User: How does a nanobody grip a mostly helical surface where greasy leucines, which favor burial, lie among arginines and glutamines that need water or polar partners? The target is the archaeal DNA-binding protein MA_4116.

Target: MIAMSNMDDELEEIRKRRLAEIQRQQAQQQPSDVQAAYQQEQARAEMEAQKQAILRQILTPEARERLTTLKMSRPALGEQLEMQLISLAQSGRLKAQIDDEQLKTLLMRMQPKKRKTSITRV

Starting nanobody: EVQLVESGGGLVQPGGSLTLSCAASGSTFGILYMAWYRQAPGKKRELVAGINLLDITNYMDSVKGRFTISRDNAKNSVYLQMNSLRAEDTAVYYCAASKNLVPNGAYWGQGTLVTVSS

The two are predicted to dock like this:
């Protein structure tokens, strides 16, 4: 048991410092980090509620149902349309509710032609 | 990408009328808004009129009642009817298009010159 005592002591000191550092970091991740996470969740929920309130205001019932169905079946497209409609509402340019026909027209323009590839010639 | 080609510019006398046309070609899927901007020499480019796929229009104050924007979806085109033209309407007019109902990014044409002069 030779030639290891000084190195082992230094390694033990490094380990103790690491453990103290980890414990100090965990203590610093105490209620303030949990509170920040709760505040982020609260802000996100409030933003979503505000978006839904705007959408209820600017869409007819039939149009809102179509958007809900779209978000379930095609979430990315539904979110894109939602963002467009909210932006339009916030611009102050919207004078009447958007009806189901208008929503269908928007959807048709926003969907690229992906259903069928061109027939490839040899 | 999207190509925008303006036409209809020219020389016109004060009080006269002119119709500008802009046709979009190429990858036109997703275009929800088209507009006309103008830029006079030494001045910043300004929005003149715009229209989206829901026929919601916007005009700068100085052209309201004189200019009318319209669209033809089948031709992917937008038109600007300019009546009661004034010297201050002299500018290069640019067509713009956006994939947003409210513009926050745009494709641009090369412009067409409108000169209102005796």
């Amino acid at each position: 048991m030779i030639a290891m005592s000084n190195m082992d002591d230094e390694l033990e000191e490094i380990r103790k410092r690491r453990l103290a550092e980890i414990q100090r970091q965990q203590a610093q991740q105490q209620p303030s980090d949990v509170q920040a996470a709760y505040q982020q969740e609260q802000a996100r929920a409030e933003m979503e509620a505000q978006k839904q309130a705007i959408l209820r205001q600017i869409l007819t019932p039939e149009a809102r149902e179509r958007l809900t169905t779209l978000k379930m079946s095609r979430p990315a497209l539904g979110e894109q349309l939602e963002m467009q409609l909210i932006s339009l509402a916030q611009s102050g340019r919207l004078k009447a509710q958007i009806d189901d026909e208008q929503l269908k027209t928007l959807l048709m323009r926003m969907q690229p032609k992906k259903r069928k590839t061109s027939i490839t010639r040899v | 990408e999207v190509q925008l080609v303006e036409s209809g510019g020219g020389l016109v006398q004060p009080g006269g009328s002119l119709t500008l046309s802009c046709a979009a070609s190429g990858s036109t899927f997703g275009i929800l808004y088209m507009a006309w901007y103008r830029q006079a020499p030494g001045k910043k480019r300004e929005l003149v009129a715009g229209i989206n796929l829901l026929d919601i229009t916007n005009y700068m104050d100085s052209v309201k009642g004189r200019f009318t924007i319209s669209r033809d979806n089948a031709k992917n085109s937008v038109y600007l009817q300019m009546n009661s033209l004034r010297a201050e309407d002299t500018a290069v007019y640019y067509c713009a298009a956006s994939k947003n109902l409210v513009p926050n990014g745009a494709y641009w044409g090369q412009g067409t010159l409108v000169t209102v002069s005796s």

Model: It has to accommodate both kinds of chemistry. All structures and binding outcomes here are predicted rather than measured. Numbering runs sequentially along each chain, with no antibody scheme. Every swap is made in the binder, on the best design so far, the incumbent.

User: N58 in CDR2 rests against target R93. Would N58->D raise or lower binding?

Model: Raise it, by prediction, making this the incumbent. D58 keeps the contact and adds a salt bridge to R93. Gaining a complementary charge without extra bulk probably explains it.

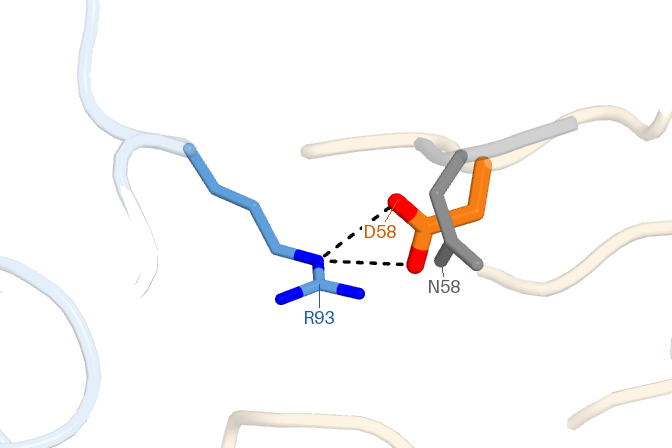
N58->D beside target R93, with the old side chain gray, the new orange and target residues blue. Each close-up shows one of several predicted models, with close polar atoms joined by dashes; a bond that most other predictions lack is treated as absent in the text.

User: D58 pairs with target R93, and V102 in CDR3 touches target L88. Is D58->Q + V102->H stronger, weaker or unchanged?

Model: Much weaker, as modelled, with no reliable placement. Losing the charge or putting a polar ring beside leucine could each be responsible.

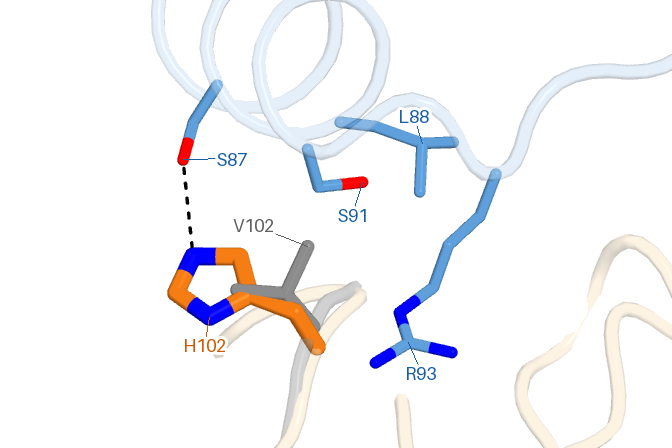
V102->H near target L88, S91 and R93.

User: L101 in CDR3 contacts target Q84, L88 and L106, with a backbone hydrogen bond to Q84. Is L101->S a stronger binder?

Model: No, it is predicted to be far weaker, and no convincing complex forms. Serine is probably too small and polar to cover those leucines.

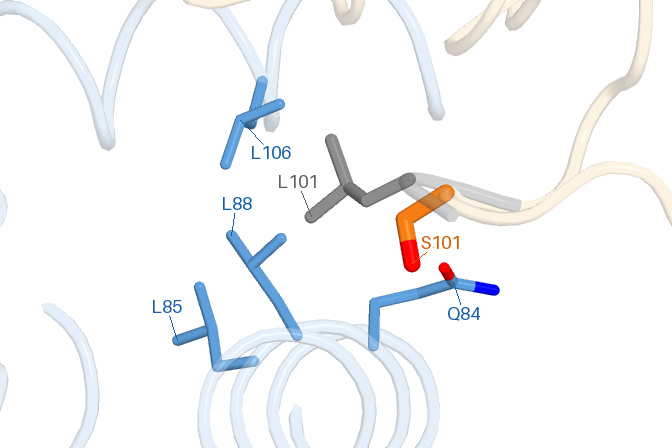
L101->S laid onto the earlier pose, near target Q84, L88 and L106.

User: L32 in CDR1 meets target Q84, R109 and M110, while L101 covers the target's leucines. Which way would L32->S + L101->N move binding?

Model: Sharply down, in the prediction, leaving the docking uncertain. Removing two hydrophobic side chains is the likely cause, though their shares cannot be separated.

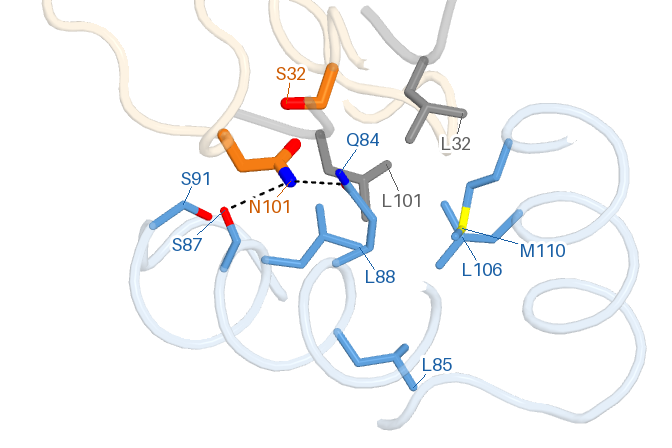
L32->S + L101->N near target Q84, L88, L106 and M110.

User: F29 in CDR1 lies against target P112, and P103 in CDR3 against target R93. How would you classify F29->N + P103->E?

Model: As a much weaker predicted binder, without a dependable pose. Glutamate might seem suited to arginine, but losing either proline's rigidity or the aromatic ring may outweigh that.

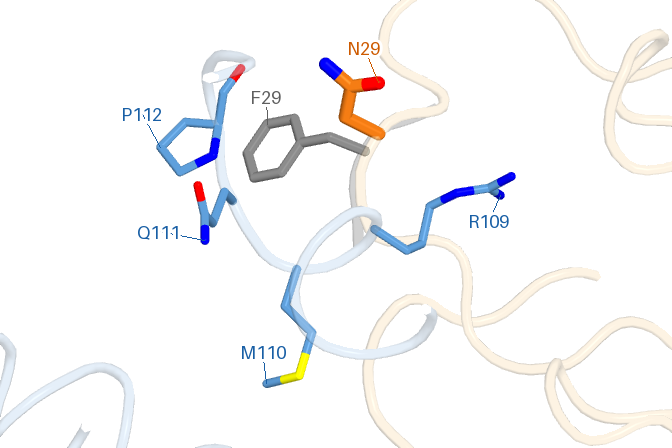
F29->N laid onto the earlier pose, near target Q111 and P112.

User: T28 in CDR1 only grazes target R109. Does T28->E bind more strongly?

Model: Yes, it is predicted to, and it becomes the incumbent. E28 forms a salt bridge with target K113, suggesting that an acid suits this basic stretch.

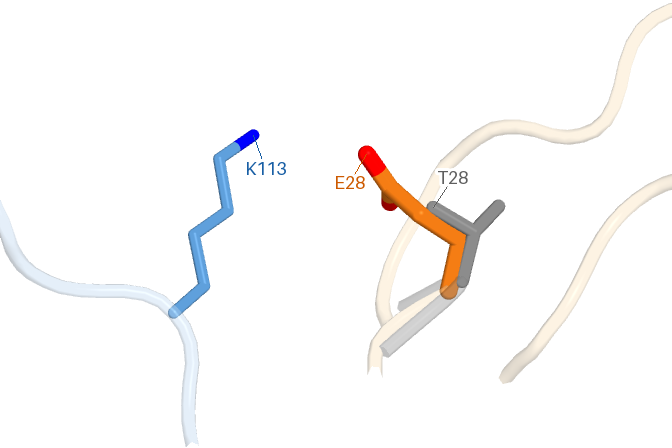
T28->E beside target K113.

User: I31 in CDR1 makes a backbone hydrogen bond to target R109. Would I31->Q raise or lower binding?

Model: The expected effect is a steep drop. Q31 hardly reaches R109, binder L32 loses its R109 contact, and E28 loses its salt bridge. Isoleucine may hold the loop in shape for its backbone to bond.

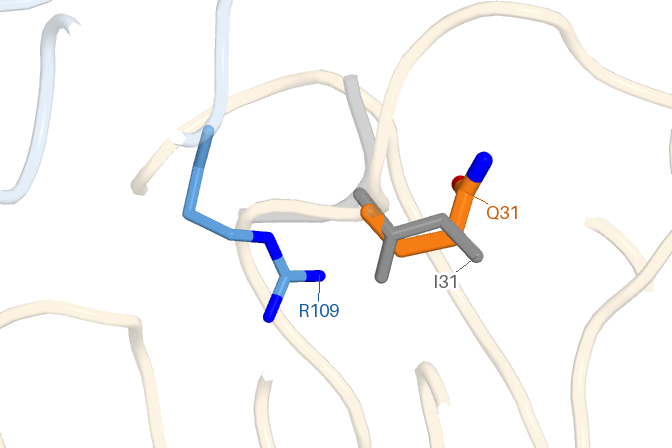
I31->Q beside target R109.

User: F29 now touches target Q111 and P112. Is F29->Y stronger, weaker or unchanged?

Model: About unchanged, as computed, so the incumbent stays. Tyrosine keeps both contacts, presumably through its similar ring. The E28 salt bridge disappears without evident cost.

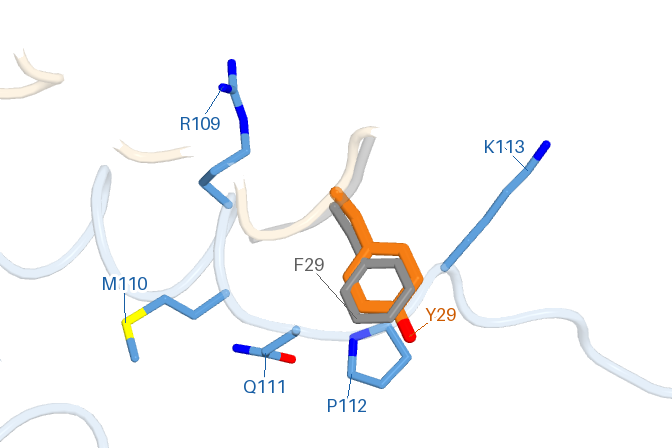
F29->Y near target Q111, P112 and K113.

User: In this incumbent, L101 contacts target Q84 and L106. Is L101->S stronger here?

Model: No, predicted binding is again far weaker, with no settled placement. The added acid at 28 apparently cannot compensate for the missing leucine.

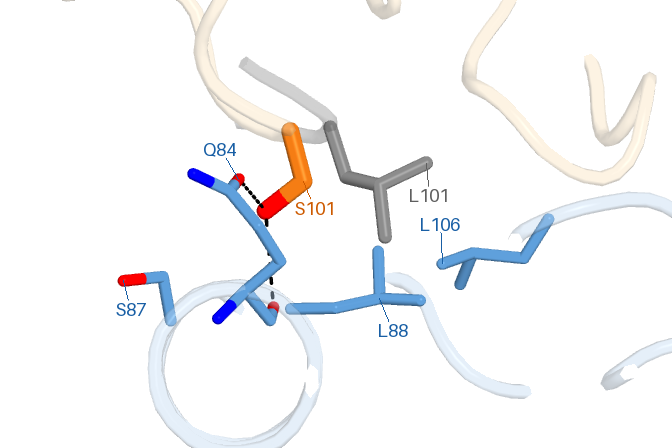
L101->S near target Q84, L88 and L106.

User: N100 in CDR3 hydrogen-bonds to target Q84, and F29 meets target Q111 and P112. Would F29->Y + N100->S raise or lower binding?

Model: Neither; modelled binding is similar, and the incumbent stands. Y29 adds target M110, while S100 only brushes Q84, so that hydrogen bond seems dispensable.

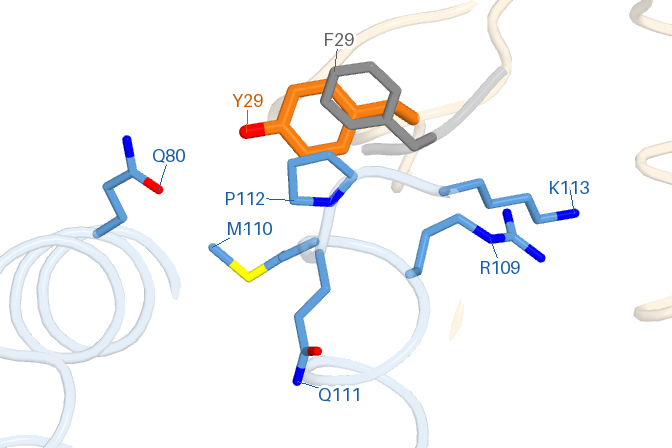
F29->Y near target M110, Q111 and P112.

User: G30 in CDR1 bonds backbone to backbone with target R109. Where does G30->R fall?

Model: Among the weaker predicted binders. R30 touches target M110, but the backbone bond goes, along with E28's salt bridge and F29's contact with target P112. Glycine probably permits a close approach, and nearby positive charges may repel arginine.

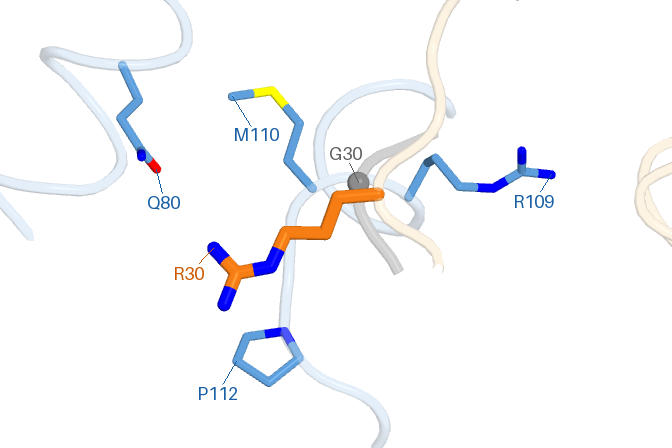
G30->R near target R109, M110 and P112.

User: V102 sits against target L88 and S91. Is V102->W stronger?

Model: No, it is computed to be weaker. Tryptophan keeps both contacts and reaches target R93, but binder framework residue N73 loses its backbone hydrogen bond to target R109. The large ring may shift how the nanobody sits.

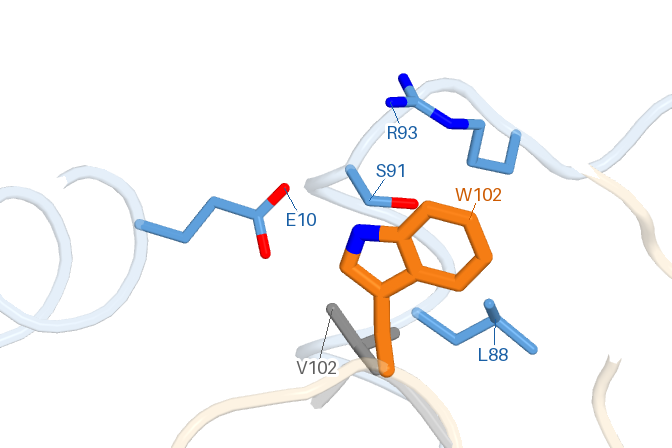
V102->W near target L88, S91 and R93, with the old binder laid onto the new pose.

User: L101 touches target Q84 and L106, and V102 target L88 and S91. What would L101->K + V102->D do to binding?

Model: Lower it greatly, the prediction says, and no trustworthy arrangement emerges. Burying charges against leucines probably costs too much lost hydration.

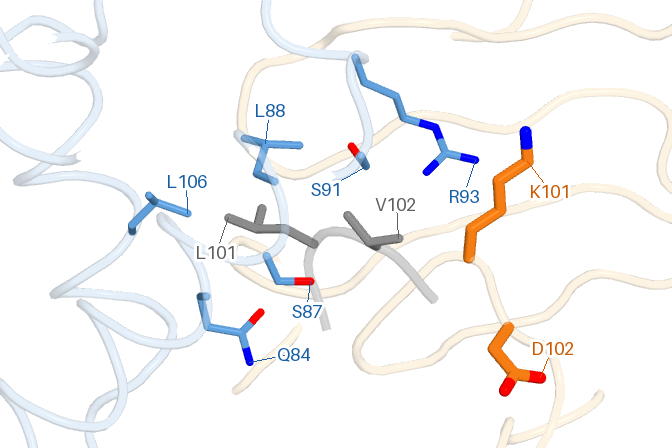
L101->K + V102->D laid onto the earlier pose, near target Q84, L88 and L106.

User: D58 holds its salt bridge to target R93. Is D58->Y stronger, weaker or unchanged?

Model: Far weaker, by prediction. Tyrosine still touches R93 but cannot pair with its charge, and its bulk may fit poorly.

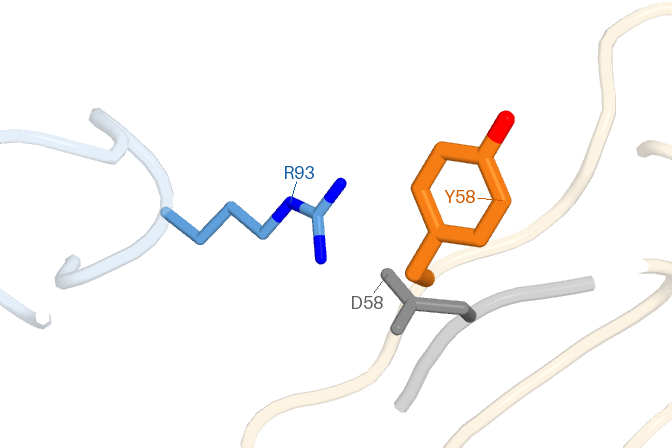
D58->Y beside target R93.

User: F29 contacts target Q111 and P112, while A106 in CDR3 has no steady partner on the target. Is F29->Y + A106->L stronger?

Model: Yes, as modelled, and both swaps enter the incumbent. Y29 only skims target R109 and Q111, and binder L106 makes no lasting target contact. Binder N73, L101 and P103 gain contacts with target R109, L88 and R93 respectively, while E28's salt bridge and V102's contact with target S91 go. Since F29->Y alone is neutral, A106->L seems to matter, alone or with it, though no direct contact explains why.

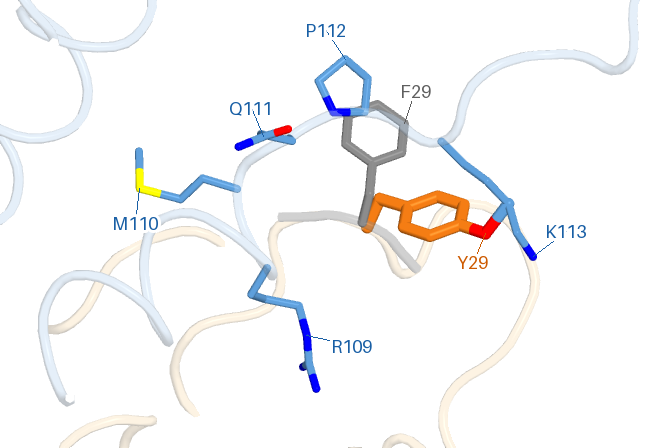
F29->Y near target R109, Q111 and P112.

User: P103 leans on target R93. Would P103->L raise or lower binding?

Model: It is expected to lower it sharply. L103 finds no steady target contact, and binder N73 no longer packs against target R109. A larger side chain without proline's ring may distort the loop.

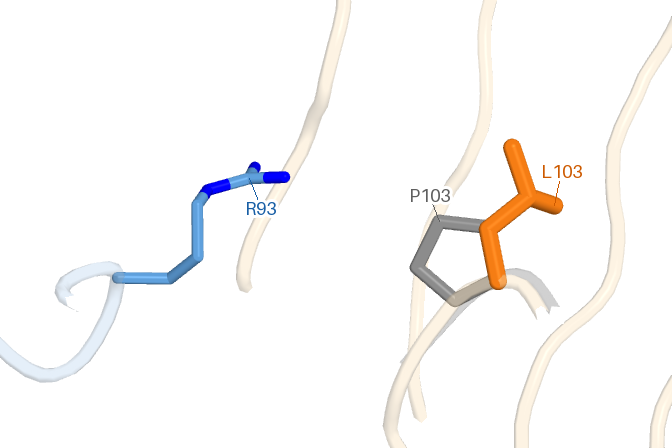
P103->L beside target R93.

User: N100 bonds to target Q84, and P103 touches target R93. Which category fits N100->T + P103->G?

Model: No real predicted change, so the incumbent remains. T100 scarcely meets Q84, G103 leaves R93, and D58 loses its salt bridge. Binder V102 gains a backbone hydrogen bond to target R93, so glycine may allow a compensating rearrangement.

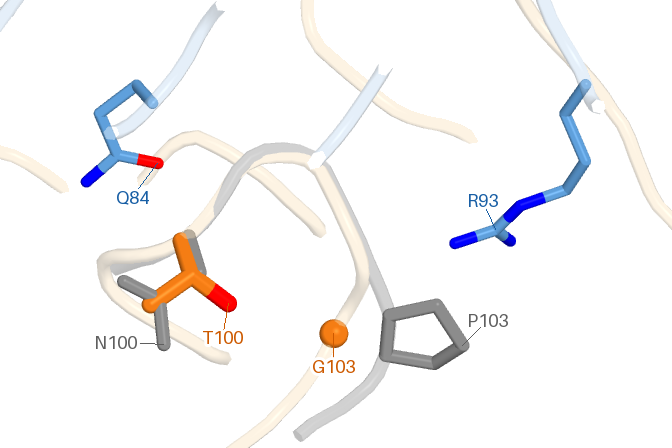
N100->T + P103->G near target Q84 and R93.

User: G30 bonds to the backbone of target R109, and L101 contacts target Q84, L88 and L106. Is G30->D + L101->Q stronger?

Model: No, it is predicted to be far weaker. D30 trades the backbone bond for a salt bridge to R109, and Q101 keeps its backbone bond but sets a polar amide against the leucines. Binder L32, L54 and K99 lose contacts with target R109, L106 and Q84 respectively. Either swap could be loosening the fit.

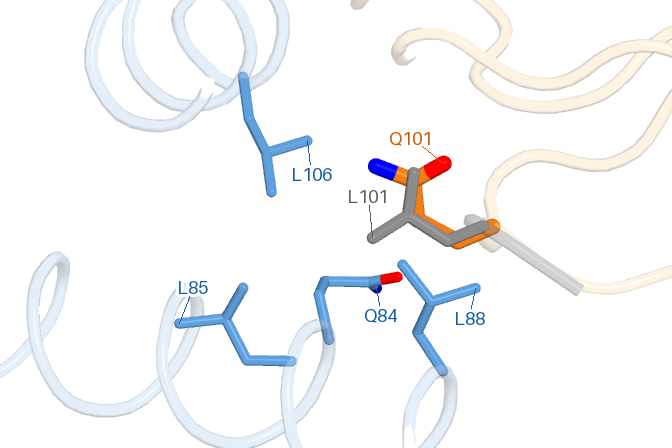
L101->Q near target Q84, L88 and L106.

User: Which design leads overall, and what does this target want?

Model: The leader carries T28->E + F29->Y + N58->D + A106->L. Its predicted binding is far better than the start's, with moderate confidence in the interface.

Final nanobody: EVQLVESGGGLVQPGGSLTLSCAASGSEYGILYMAWYRQAPGKKRELVAGINLLDITDYMDSVKGRFTISRDNAKNSVYLQMNSLRAEDTAVYYCAASKNLVPNGLYWGQGTLVTVSS

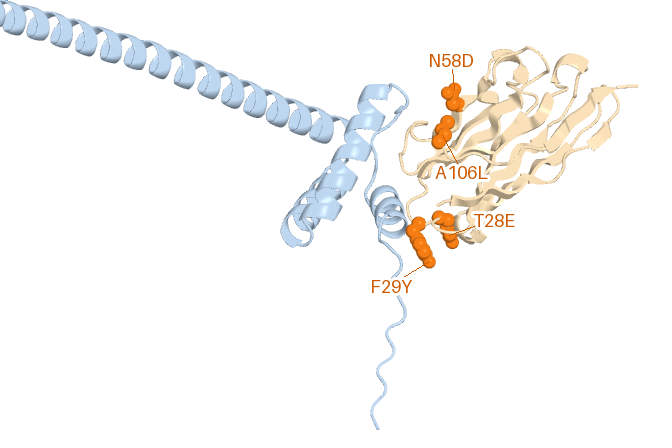
The final complex, with the target pale blue, the binder pale orange and side chains that differ from the start as orange spheres.

The predictions favor an aliphatic center. Binder L101 and V102 cover target L88 and L106, alongside L53, L54 and I56, which are never varied, while binder L32 meets target M110. Backbone hydrogen bonds flank this patch, from binder G30 and I31 to target R109, and from binder K99 and L101 to target Q84. Glycine at 30 and isoleucine at 31 appear to preserve that geometry.

At the edges, they favor aspartate at binder position 58, facing target R93, and glutamate at 28, although its salt bridge does not persist. Leucine at 106 is favored in the company of Y29. Position 29 accepts either phenylalanine or tyrosine, and 100 appears to tolerate small polar residues.

They disfavor polar or charged replacements for binder L101, glutamine at 31, and bulky side chains at 30, 58, 102 or 103, even when those add a contact.